The target was uL13, an archaeal protein of the large ribosomal subunit. Its site combined a short strand with helices and proline-rich loops, and carried many basic side chains.

Target sequence: MLIIDAENAVTGRLATYVAKELLKGEEVHVINAEKAIISGEKRYTENKYKEKRDLKNKQDPERSPKYPRLPHLFVKKIIKGMLPRKKASGRAALKRLRVHSGNPLGKEGKKIEGVIASEMLRKYITIEELCKKLGWRGL

The starting design, a 72-residue minibinder: MSREELILLIVTQKEDIDELIYEYEESYEEAKKNAKNEKDYEYIKYQYKKFNKRAEELLNYLDKLKKELKKQ

The predicted pose of the binder on its target:
Amino acid sequence: MLIIDAENAVTGRLATYVAKELLKGEEVHVINAEKAIISGEKRYTENKYKEKRDLKNKQDPERSPKYPRLPHLFVKKIIKGMLPRKKASGRAALKRLRVHSGNPLGKEGKKIEGVIASEMLRKYITIEELCKKLGWRGL
Amino acid sequence: MSREELILLIVTQKEDIDELIYEYEESYEEAKKNAKNEKDYEYIKYQYKKFNKRAEELLNYLDKLKKELKKQ
């Protein structure tokens, strides 16, 4: 069982790393999912995902599915998108994944070098901030 | 069951309920957009009944687990 701490992790890099470990057969728990980040201008990122979440204006039926407003589901959806879901191996890998908001296990997670954001990164938004913009009430 | 195992089970049950609700809401929105006749609306009603039964089962089990944790 591998416990990965998502705090300050760049979400795309985290998802790639986690997907690779899952496909190896590892059972993976991601903790602090709400503290993962998306790099780039905060307001641009908010508008991008808010457009996908807007329920007041019915969307074209061919548009992409909307992103969840719960941090653990948001991060899980990104990881899920990196697995070969049409194959049994990808479906089995997904069953070995757990994504948590906060640290309900009470155990220290590993911070993955190369996934954790550089100290030089200036523009980003946390999953927590983004999900709150989408309607999440918080922990 | 150990306290640690019970806490993990409670957490994972809550996560599964959240996912069930999200997946149902996503499928409901799609079905409502595509509904054209009474058979389509009856299918939506059937899907709601299935979802509601499963959600009640998970919520009842979650409540049982939370009560067990308070006893410890």
């Amino acid at each position: 069982m591998l416990i990965i701490d998502a705090e300050n992790a760049v979400t795309g890099r985290l998802a790639t790393y986690v997907a690779k470990e899952l496909l190896k057969g590892e059972e993976v728990h991601v903790i602090n999912a709400e503290k993962a980040i998306i790099s780039g201008e905060k307001r641009y990122t908010e508008n991008k995902y808010k457009e996908k979440r807007d329920l007041k204006n019915k969307q074209d039926p061919e548009r992409s599915p909307k992103y969840p407003r719960l941090p653990h589901l948001f991060v899980k959806k990104i990881i899920k998108g990196m697995l070969p879901r049409k194959k049994a191996s990808g479906r089995a890998a997904l069953k070995r994944l757990r994504v948590h908001s906060g640290n309900p296990l009470g155990k220290e997670g590993k911070k993955i070098e190369g996934v954790i954001a550089s100290e030089m990164l200036r523009k980003y938004i946390t999953i927590e901030e983004l999900c709150k913009k989408l309607g999440w009430r918080g922990l | 069951m150990s306290r640690e195992e019970l806490i993990l089970l409670i957490v994972t049950q809550k996560e599964d309920i959240d996912e069930l609700i999200y997946e149902y809401e996503e499928s409901y929105e799609e079905a409502k957009k595509n509904a054209k006749n009474e058979k389509d609306y009856e299918y939506i009603k059937y899907q709601y009944k299935k979802f509601n039964k499963r959600a009640e089962e998970l919520l009842n089990y979650l409540d049982k687990l939370k009560k067990e944790l308070k006893k410890q």

The binder laid its first helix along this site, from target P104 and L105, past R98, H100 and H72, to the loop around P68. All structures and binding effects described here were computed, and none was measured.

The first mutant was D16E/Y22Q. Binder D16 had formed a salt bridge with target R98, while Y22 had hydrogen-bonded to the backbone of target K66 and rested against P68 and L73. The pair was a large predicted loss for binding and was dropped. No reliable binding arrangement emerged. Losing the aromatic ring or lengthening the acid could each have been responsible.

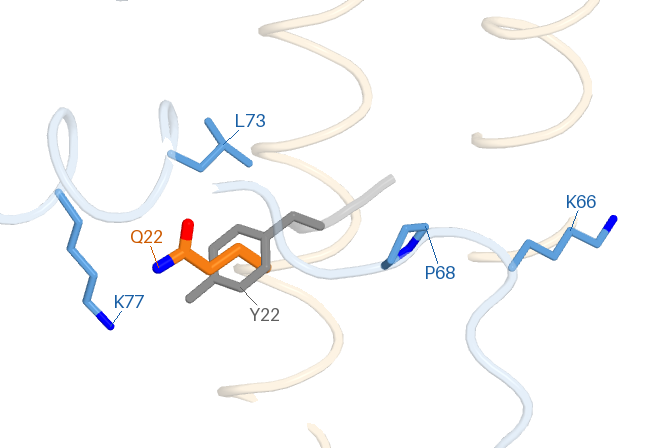
Binder Y22Q near target K66, P68, L73 and K77, with the old side chain gray, the new one orange and target residues blue. Dashes in these pictures mark polar contacts in a single prediction; the discussion ignores those that don't recur across predictions.

E4L replaced a binder glutamate that had paired with target K107. Owing to this mutation, the modelled complex weakened greatly, and the starting sequence remained the working design. The mutant could not be placed with confidence. Leucine offers neither a charge nor a side-chain hydrogen bond, so this position may have needed a polar group.

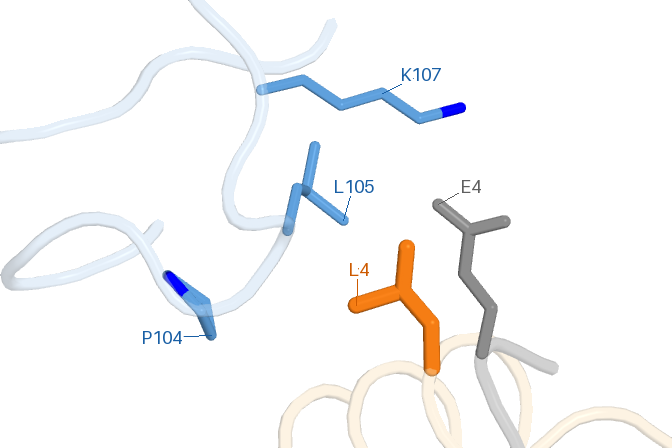
Binder E4L, laid onto the earlier pose, near target P104, L105 and K107.

E26V changed a binder residue that had only grazed target P65 and K66. Predicted binding under E26V was improved, and the mutant became the working design. Valine merely brushed target P65, so the contacts did not explain the gain.

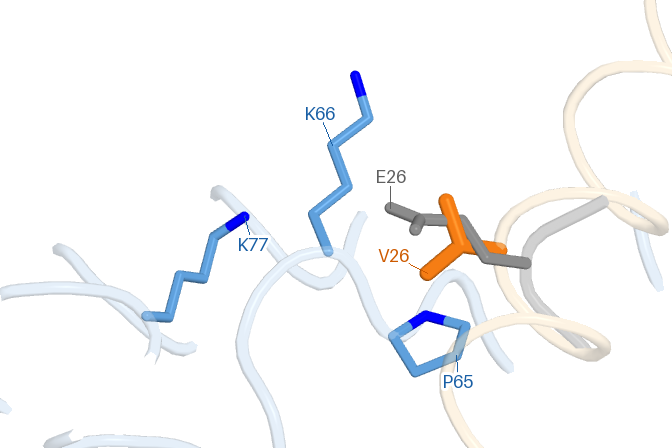
Binder E26V near target P65, K66 and K77.

T12I altered a binder threonine that had leaned on target R98 and shared a backbone hydrogen bond with it. With T12I in place, computed binding fell sharply, and the mutation was set aside. Isoleucine still touched R98, but the hydrogen bond disappeared and the binder shifted. Both side chains branch at the beta carbon, so the extra bulk or missing hydroxyl probably disturbed the fit in this background.

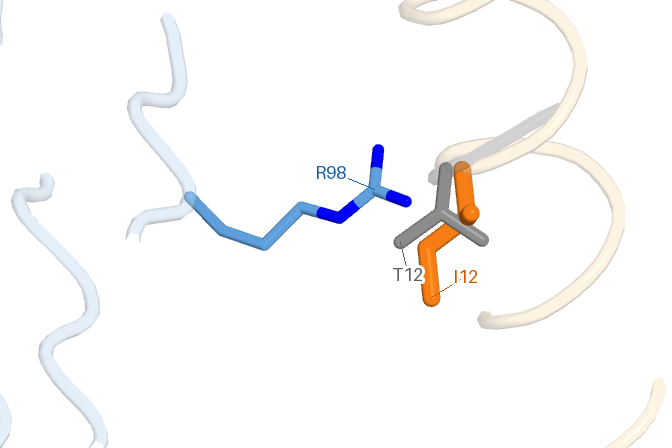
Binder T12I beside target R98.

E4Q/K66L changed the binder glutamate paired with target K107, along with the binder's own K66, which sat in the second helix without lasting target contact. This mutant was expected to bind more avidly than the working design, and both mutations were kept. Q4 hydrogen-bonded to the backbone of target P104 and lay against L105 and G106, while binder L8 also reached P104. Glutamine's amide can bond to an exposed loop backbone as leucine cannot, a plausible explanation, although K66L may have contributed.

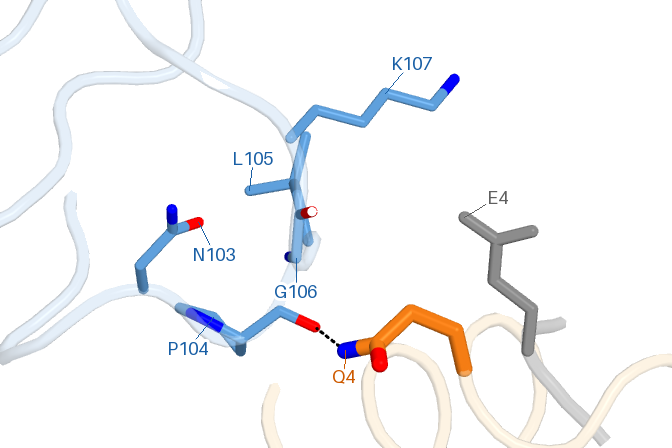
Binder E4Q beside the target loop from N103 to K107.

In V11T/T12I, binder V11 had touched target P104, and T12 had made the backbone hydrogen bond with target R98. The pair had essentially no effect on predicted binding and was not adopted. Both new residues kept their neighbours, the hydrogen bond was lost, and binder I7 gained contact with P104. V11T may have offset the isoleucine, but the background had also changed since T12I was tried alone.

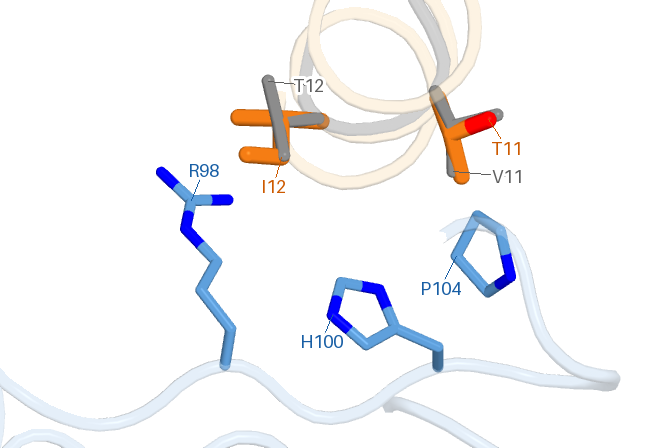
Binder V11T/T12I near target R98, H100 and P104.

V11T/T12I/K33Y repeated those changes beside target P104 and R98 and also replaced binder K33, which had lain against target Q59. The combination was a large loss for computed binding and was discarded. It yielded no trustworthy structure to inspect. Only K33Y distinguished it from the previous mutant, so tyrosine appeared poorly tolerated in this particular company.

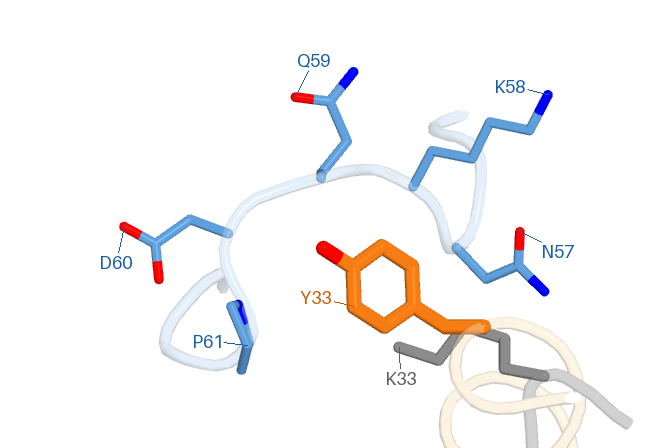
Binder K33Y near target residues N57 through P61.

T12I/E30R/K33Y changed the binder residues touching target R98 and Q59, plus E30, which had no steady partner. Owing to these mutations, the predicted complex weakened, and the working design stood. R30 formed a salt bridge with target E62, Y33 spread over target Q59, D60 and P61, and I12 touched R98 without the hydrogen bond. However, the binder shifted: its Q4 left target L105 and G106, and its E25 lost a salt bridge to target R69. Losses along the helix apparently outweighed the local gains.

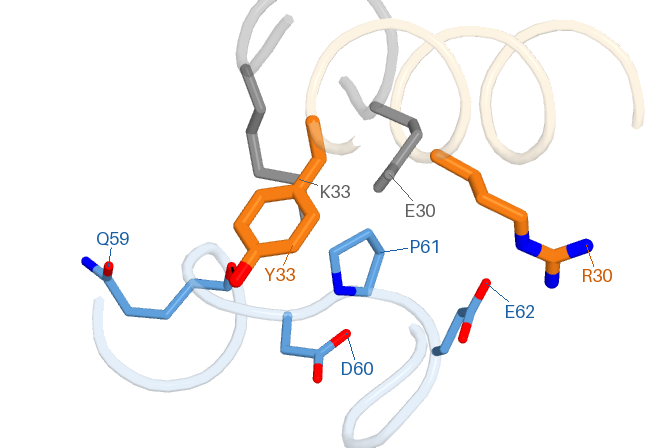
Binder E30R/K33Y near target Q59, D60, P61 and E62.

Before L8I/E19L/E29D, binder L8 had touched target P104 and L105, E19 had touched target L73 and paired with K76, and E29 had rested on target P65, near the like charge of D60. Modelled binding under these mutations was severely impaired, and none was kept. I8 retained only L105, L19 retained only L73, and D29 skimmed target K56 and R63. Binder Q4 also slipped off L105 and G106. The missing salt bridge and looser loop packing were plausible causes, but could not be separated.

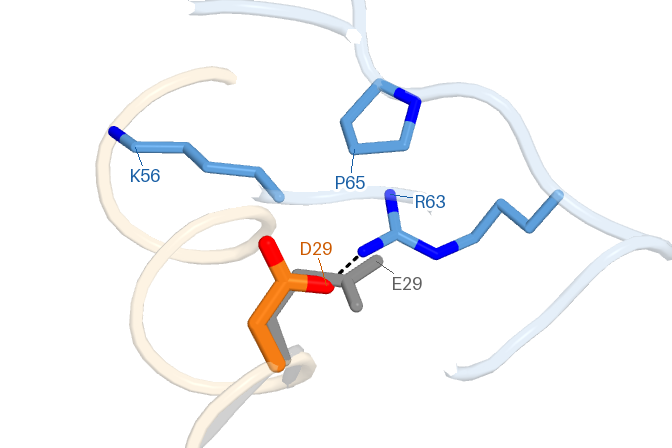
Binder E29D near target K56, R63 and P65, with the old binder laid onto the new pose.

E29D/E30R/K33Y grouped changes to binder E29, near target D60 and P65, the unpartnered E30, and K33, against target Q59. With these in place, predicted binding rose, and all three entered the working design. D29 touched target P61 and paired with target K66, which also gained a salt bridge from binder E25. R30 paired with target E62, and Y33 covered Q59, D60 and P61. Matched charges and a ring against proline probably suited this stretch. Each mutation had appeared in a weaker mutant, so the credit belonged to the combination.

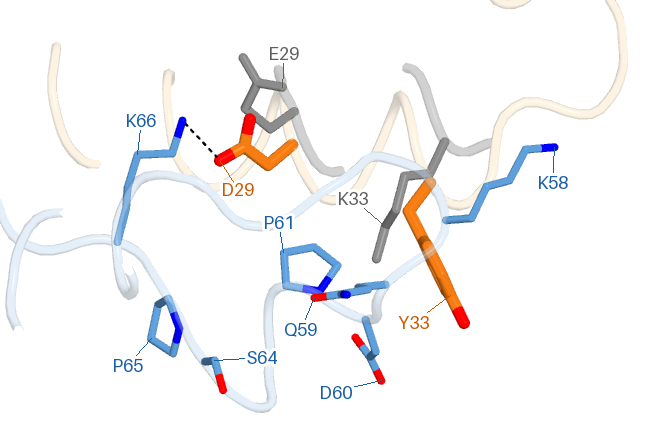
Binder E29D/K33Y near target Q59, D60, P61, P65 and K66.

T12I was then tried in this new background, again replacing the threonine bonded to target R98. The mutant was expected to bind less avidly than the working design and was dropped. I12 kept the packing but lost the hydrogen bond. Binder Q4 left target L105, and binder E25 lost salt bridges to target R53 and K66, suggesting that a local misfit could travel along the helix.

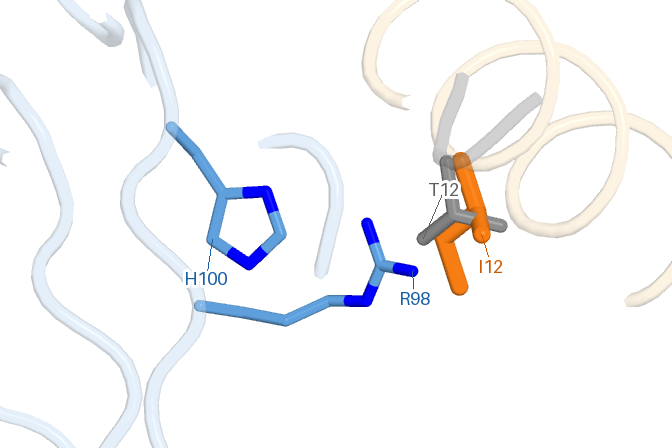
Binder T12I near target R98 and H100.

In D18E/S27A, binder D18 had touched target L70 and hydrogen-bonded to H72, while S27 had no regular target contact. The pair had no appreciable effect on computed binding and was not retained. E18 reproduced the aspartate's contacts, suggesting that either acid could reach the histidine. Elsewhere, binder E19 gained packing against target K76, while binder Y22 left target L73.

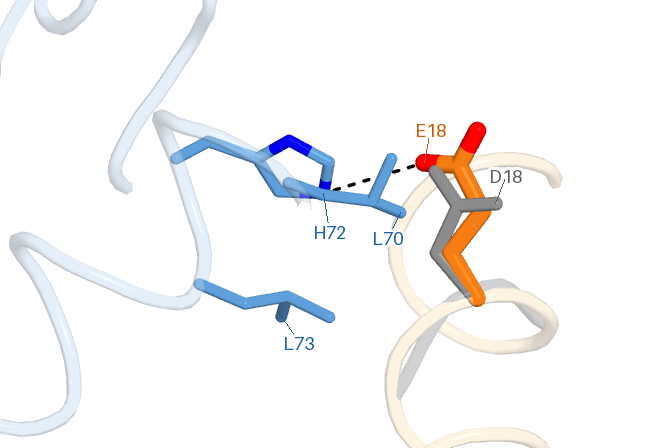
Binder D18E near target L70, H72 and L73.

N37S changed a binder loop residue with no persistent target contact. It was predicted to be roughly binding-neutral and was not carried forward. Serine did not engage the target either, which probably explained the indifference.

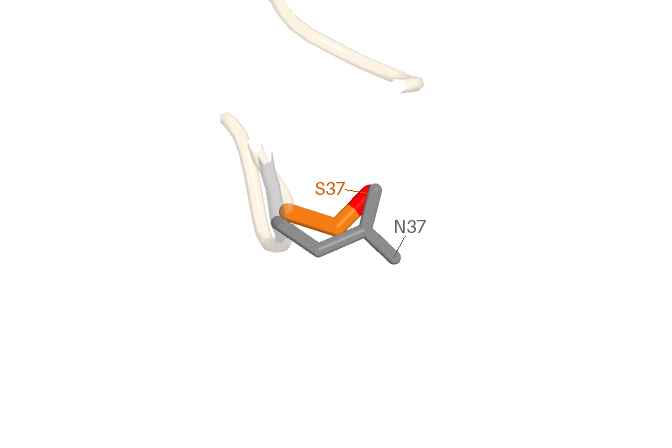
Binder N37S, with no target residue close enough to draw.

L9K put a charge in place of a first-helix leucine that had no stable target partner. Owing to L9K, the modelled complex weakened, and leucine stayed. K9 found no partner either. Binder Q4 traded packing on target L105 for a hydrogen bond to its backbone, binder L8 left target P104, and binder E25 lost target R53. The effect was presumably indirect, perhaps through the seating of the helix.

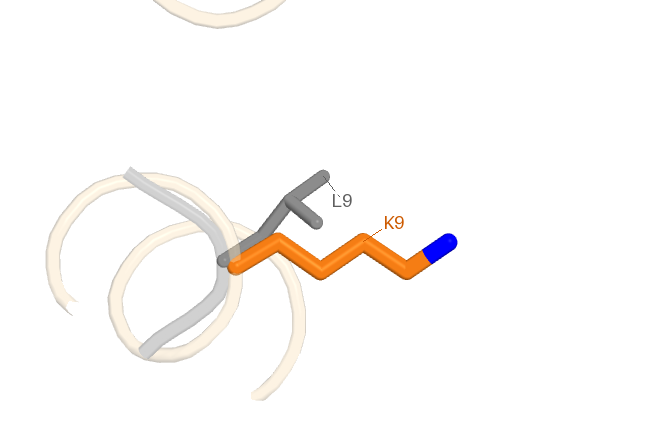
Binder L9K, with no target residue close enough to draw.

L9K/I10V added a change at neighbouring binder I10, which likewise had not steadily engaged the target. Predicted binding under the pair was about preserved, and the working design was unchanged. Neither new residue took up a contact, and binder Q4 lost its hydrogen bond to target P104 and its packing on L105. I10V seemed to offset L9K, for reasons the contacts did not reveal.

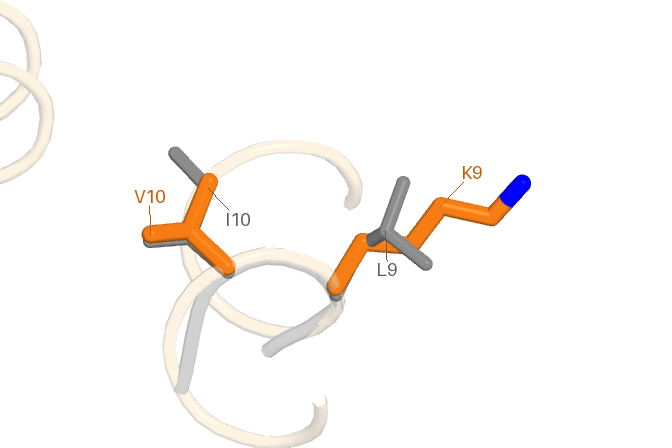
Binder L9K/I10V, with no target residue close enough to draw.

D18S/R30N replaced the binder acid at target L70 and H72 and the arginine paired with target E62. With both in place, computed binding fell, and neither was kept. S18 only skimmed target L70, H72 and L73, and N30 scarcely reached target P61. Binder Y22, D29 and Y33 also lost packing on target L73, P61 and D60, respectively. The shorter, neutral side chains probably loosened two anchor points, though their shares were unresolved.

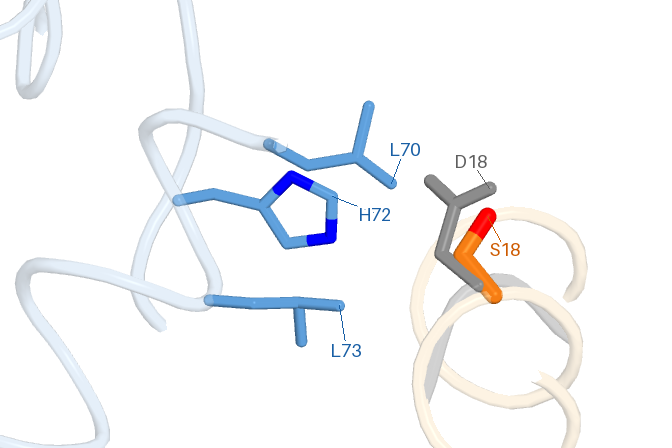
Binder D18S near target L70, H72 and L73.

The best design overall carried E4Q/E26V/E29D/E30R/K33Y/K66L. It was predicted to bind far better than the start, with a confidently modelled interface.

Its sequence: MSRQELILLIVTQKEDIDELIYEYEVSYDRAKYNAKNEKDYEYIKYQYKKFNKRAEELLNYLDKLLKELKKQ

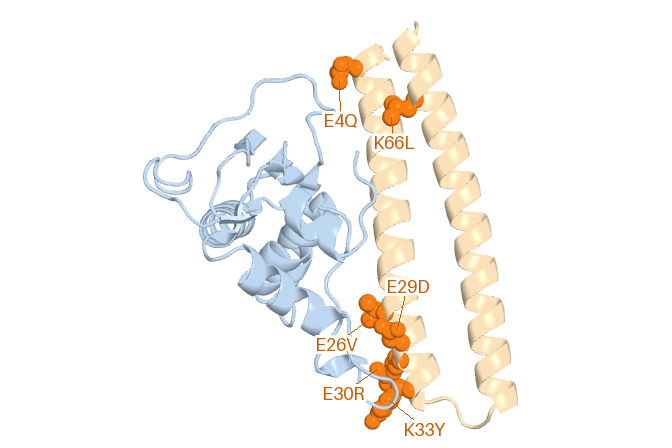
The final complex, with the target pale blue, the binder pale orange and side chains that differ from the start as orange spheres.

For this target, the predictions favored a long, largely acidic helical face with packing groups at both ends. At one end, polar Q4 and nonpolar L8 and V11 of the binder met the target's P104 loop. In the middle, binder T12, E15 and D16 gathered around target R98, with E15 also bonding to H100. An acid of either length at binder position 18 met target H72, E19 paired with target K76, and the ring of Y22 covered target P68 and L73. Farther along, binder E25 joined target R53, K66 and R69, while binder D29, R30 and Y33 were favored as a set against the target stretch from Q59 to K66. Valine was preferred to glutamate at binder position 26 despite little contact.

The predictions disfavored leucine at binder position 4, and isoleucine at 12 or lysine at 9 when introduced alone. They also went against combinations that removed the ring at 22, the acid at 19, or the charges at 18 and 30. Several mutations fared differently with different partners, so these preferences applied most safely to the helix as a whole.